A minibinder for Coxiella burnetii RNA pyrophosphohydrolase

Our target was the Nudix hydrolase domain of RNA pyrophosphohydrolase from Coxiella burnetii.

Target sequence: GFRLGVGMVIMNRQGELLWGRRVGNPDAWQFPQGGLLPNETLREALNRELDEEVGLSPHDVIYLRETRQWISYRLPKKFRRPEHRGPVCIGQRQKWFLLQFTGKDDAISLDHCSQPEFDQWRWVDYWYPVDHVVEFKRDVYQKVLT

Starting binder sequence: MVEWVGESPEDDRLYARAAALSRRAYRLGQEALRDGRRRSARRKLRKMGRIERALRRAKRRLERNGSVLAVAVRAMIGGLQRQKRRVAAASQ

All the structures and effects on binding described here came from computational prediction, not from laboratory measurement.

Carrying V5→Y/R82→Y, the first variant was predicted to bind less well than the starting design. V5, in the binder's N-terminal loop, had made a backbone hydrogen bond with target E66. R82, in helix 3, had bonded to the backbone of target Q14 and formed a salt bridge with D125. Neither tyrosine kept a steady contact, so either mutation could have been responsible.

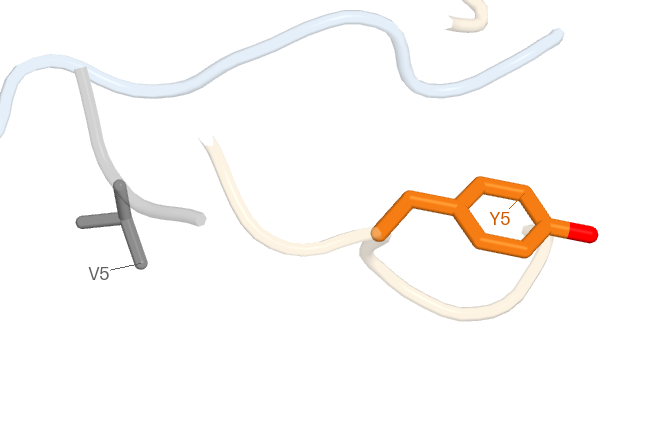
V5→Y with the old binder overlaid on the new pose, old side chain gray and new orange; target residues, blue in close-ups, were too distant to draw. Throughout, dashed lines are the polar contacts of just the one model drawn; some don't hold up in repeat predictions, and the text doesn't count them.

M76→Y, in helix 3, left the predicted stability of the complex about unchanged. Methionine had rested against target Y126. Tyrosine kept that contact, reached target W127 and hydrogen-bonded to the backbone of L145. However, binder Y15 lost its hydrogen bond to target Y126, which may have offset the gains.

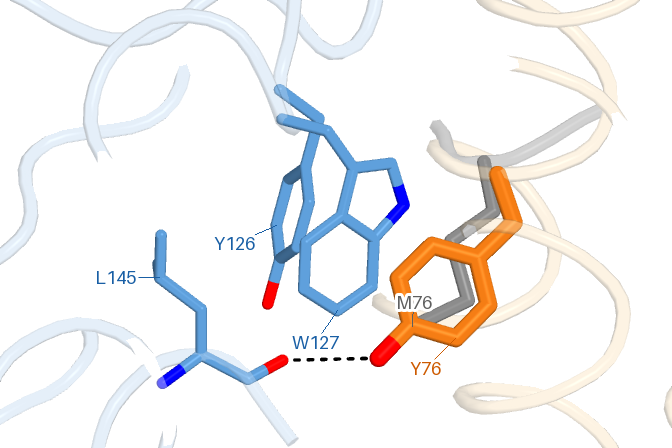
M76→Y beside target Y126, W127 and L145.

Next came Y26→M/V71→A, which impaired predicted binding. In helix 1, Y26 had lain against target D125 and W127, while V71 in helix 3 had met target Q100. Both replacements only grazed those residues. Giving up a broad ring and a branched side chain probably loosened the fit, though their effects could not be separated.

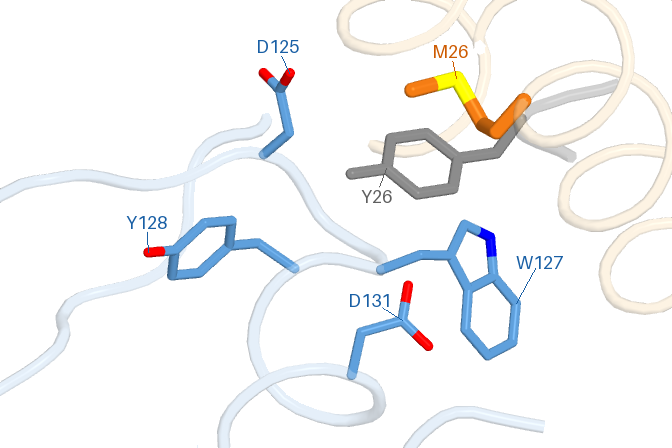
Y26→M near target D125, W127, Y128 and D131.

With A72→W in helix 3, the binder was predicted to hold the target about as firmly. Alanine had touched target M11, and the much larger tryptophan also reached V9, L64, L98 and Y126. But binder Y15, V71 and R82 all gave up contacts, suggesting that the bulk was accommodated at a price elsewhere.

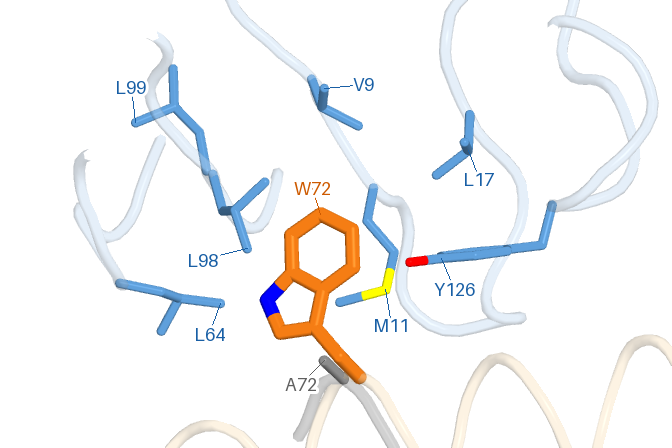
A72→W among target V9, M11, L64, L98 and Y126.

Carrying W4→H/V68→A, the binder roughly matched the start in predicted binding. Loop residue W4 had nestled against target R65, E66, T67 and V144, whereas histidine found no lasting partner. In helix 3, alanine only brushed target L64, where valine had sat. Binder Y15 and A19 gained contacts, so helix 1 may have compensated.

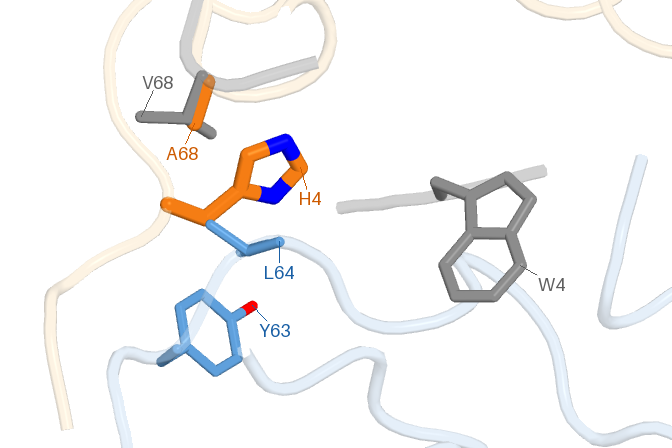
W4→H/V68→A with target Y63 and L64, the old binder overlaid on the new pose.

R23→Y, in helix 1, left the modelled complex about as stable as before. Tyrosine preserved arginine's packing against target W127 and Q142 but lost the hydrogen bond to Q142. Meanwhile, binder Y26 gained a hydrogen bond to target D131, plausibly an even trade.

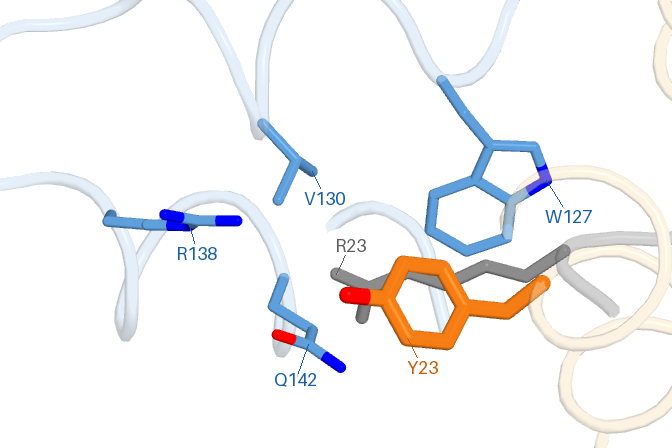
R23→Y with target W127, V130, R138 and Q142.

The next variant, A19→Y/R23→L, greatly impaired predicted binding. Both positions lay in helix 1. Tyrosine met target T146, as alanine had, while leucine kept arginine's contact with target W127 but lost Q142. Perhaps the ring was too bulky, or leucine too short, but neither mutation was tried alone.

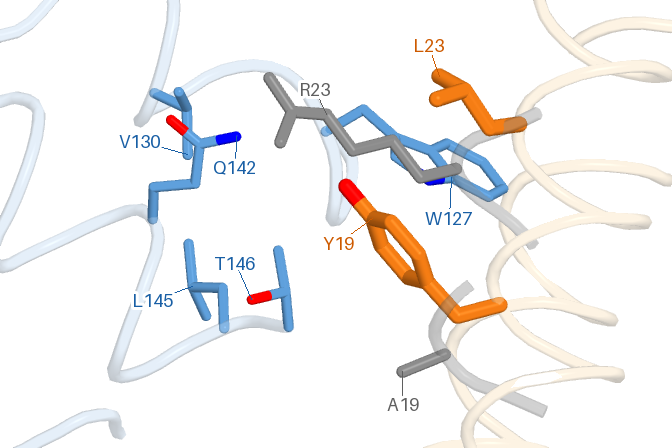
A19→Y/R23→L facing target W127, Q142 and T146.

With R23→Y/V71→L, the binder was expected to grip about as firmly as the start, still the best design so far. Tyrosine again lay against target W127 and Q142 without arginine's hydrogen bond. Leucine kept valine's contact with target Q100 and extended to L64, but that extra hydrophobic contact brought no evident benefit.

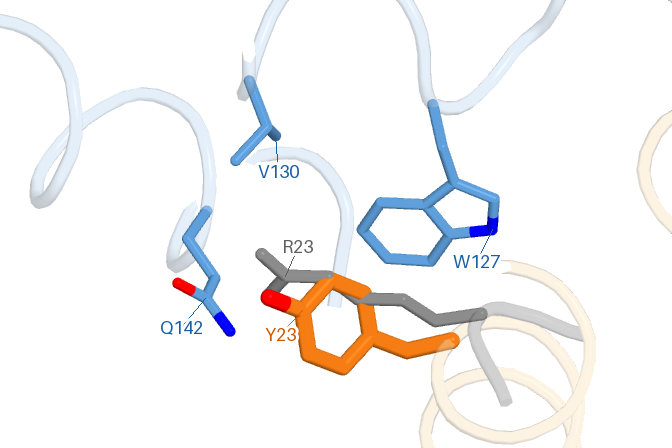
R23→Y beside target W127, V130 and Q142.

Carrying W4→E, the binder was essentially unchanged in predicted binding, although its pose shifted. Glutamate held none of tryptophan's contacts, and neighbouring V2 let go of target T67 and I71. Binder Y15 and A19 settled against target T146 and W127, respectively, again suggesting that helix 1 could make up for a looser loop.

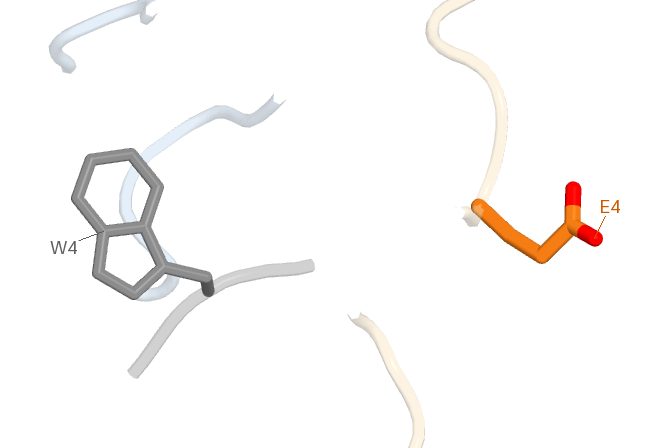
W4→E with the old binder overlaid on the new pose and no target residue near enough to draw.

A75→Q, in helix 3, was predicted to stabilize the complex. Alanine had touched only target M11, whereas glutamine also reached R13, and binder Y15 gained contact with target T146. A longer side chain with a polar tip probably suited this spot, where a hydrophobic residue adjoined a polar loop. This became the best design so far, and Q75 was carried forward.

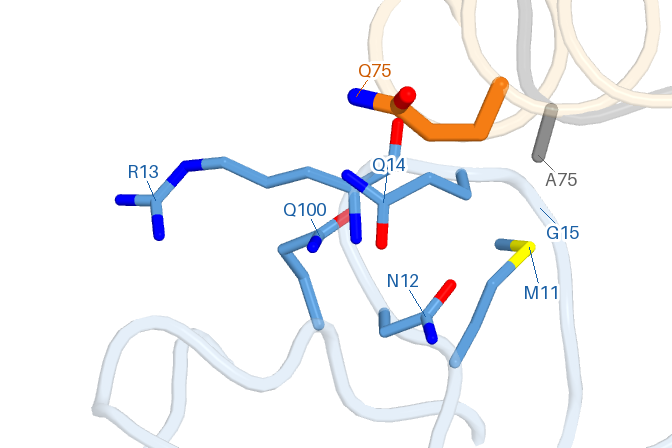
A75→Q near target M11, N12, R13, Q14 and G15.

On that background, M76→Q weakened predicted binding. Glutamine stayed against target Y126, as methionine had, and even added a hydrogen bond to it. Since tyrosine had been tolerated earlier, the site seemed to prefer a largely nonpolar surface, and the new bond may not have repaid the cost of taking an amide out of water.

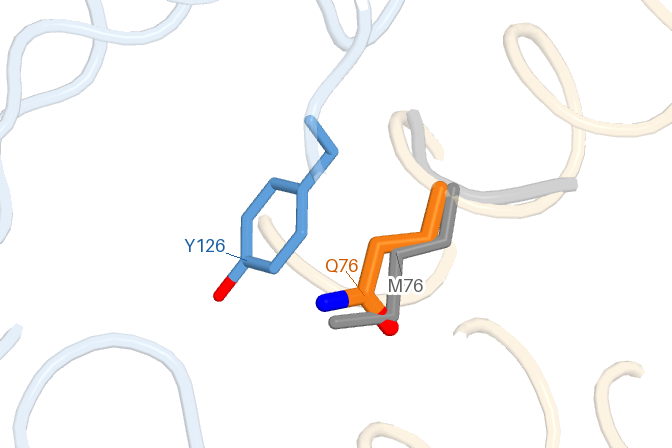
M76→Q against target Y126.

With V2→E/Y15→Q, the binder was predicted to hold the target far less firmly. Loop residue V2 had tucked against target T67, I71 and K143, but glutamate merely skimmed R68. Y15, in helix 1, had spanned target R65 and T146 and hydrogen-bonded to Y126, while glutamine offered only a bond to the T146 backbone. Lost nonpolar packing at either position could have explained the drop.

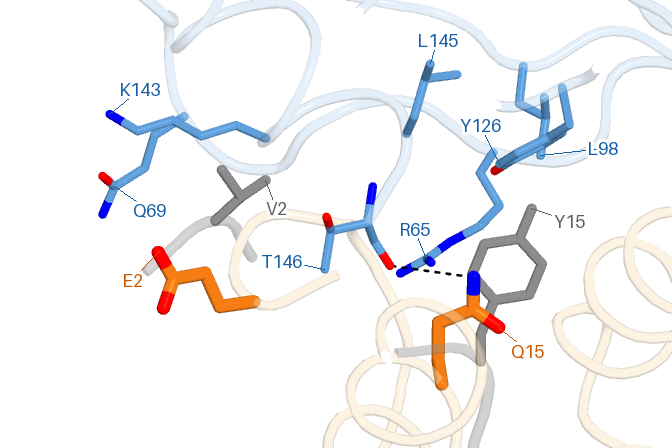
V2→E/Y15→Q with target R65, Y126, K143 and T146.

Carrying W4→E/R23→N, the binder stayed about level with the best design so far in predicted binding. Glutamate again lost tryptophan's contacts and binder V2 came away too, while asparagine, like arginine, touched target W127. A new salt bridge from binder D12 to target R68 and a hydrogen bond from binder Q75 to target Q100 may have balanced the losses.

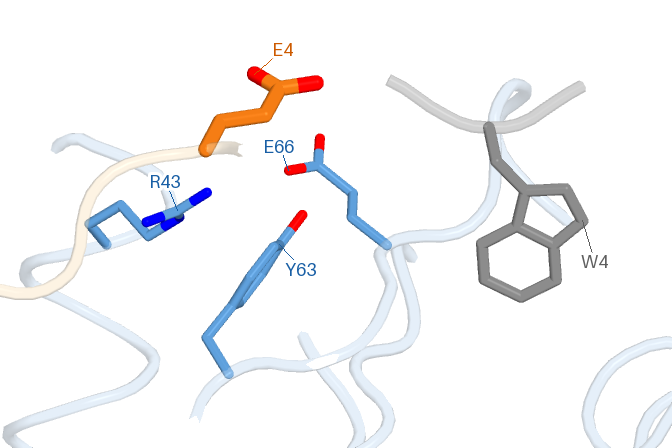
W4→E with target R43, Y63 and E66, the old binder overlaid on the new pose.

V2→L/V71→L stabilized the modelled complex. In the loop, L2 kept target I71 and K143 and exchanged T67 for the more hydrophobic V144. L71 only lightly touched target I62, L64 and valine's former partner Q100. Its earlier neutral showing alongside R23→Y hinted that L2 mattered more, although V2→L was never tried alone. Both leucines joined Q75 in the new best design so far.

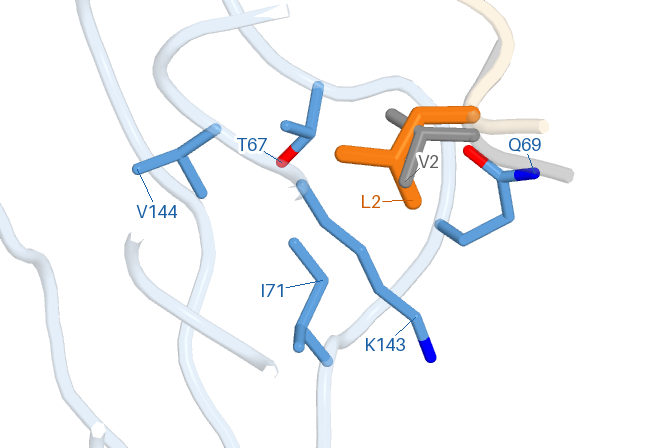
V2→L among target T67, I71, K143 and V144.

Then came G78→L, in helix 3, which sharply impaired predicted binding. Glycine had scarcely reached target Q14. Leucine pressed against it, while binder L2 lost target V144. A bulky side chain here may have nudged the binder out of its fit, though these modest changes did not fully explain so large a drop.

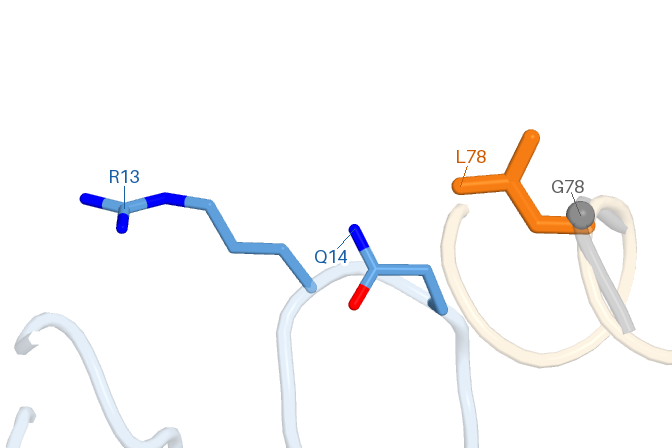
G78→L beside target R13 and Q14.

With M76→Q/G78→L, the binder's predicted hold was far weaker than that of the best design so far. Glutamine retained methionine's contact with target Y126, leucine again leaned on target Q14, and binder L2 and W4 both lost target V144. Each mutation had been unfavorable alone, so both probably contributed.

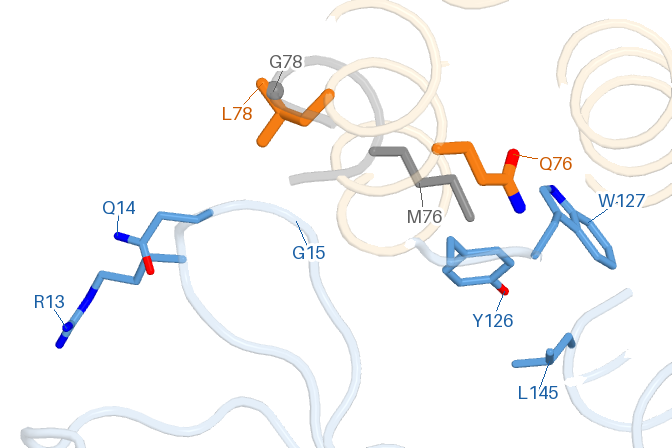
M76→Q/G78→L with target R13, Q14, G15 and Y126.

The best design overall therefore carried V2→L/V71→L/A75→Q. It was predicted to bind far better than the start, with a confidently modelled interface.

Final binder sequence: MLEWVGESPEDDRLYARAAALSRRAYRLGQEALRDGRRRSARRKLRKMGRIERALRRAKRRLERNGSVLALAVRQMIGGLQRQKRRVAAASQ

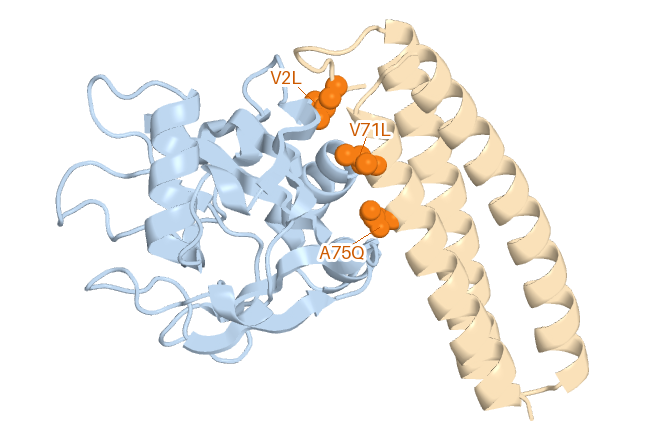
The whole final complex, with the target pale blue, the binder pale orange and side chains that differ from the start as orange spheres.

So what did this target want from a binder? In the N-terminal loop, the predictions favored leucine at position 2, facing target I71, K143 and V144, at least when paired with binder L71. Binder E3 and V5 supplied backbone hydrogen bonds to target R68 and E66. Binder W4 was replaceable despite its extensive contacts.

In helix 1, the favored design kept aromatic Y15 and Y26 around target Y126 and W127, with a small alanine at 19, while position 23 accepted arginine, tyrosine or asparagine. In helix 3, the predictions favored glutamine at 75 reaching target M11 and R13, a largely nonpolar side chain at 76, and glycine at 78. Binder R82 and R86 provided positive charge opposite target D125.

The clearest things to avoid were leucine's bulk at binder position 78 and a polar amide at 76. Paired mutations also argued, less specifically, against removing the helix 1 tyrosines, enlarging A19, or replacing V5 and R82 with tyrosine. Throughout, an added contact was no guarantee of better predicted binding, and its value seemed to depend on how the rest of the interface responded.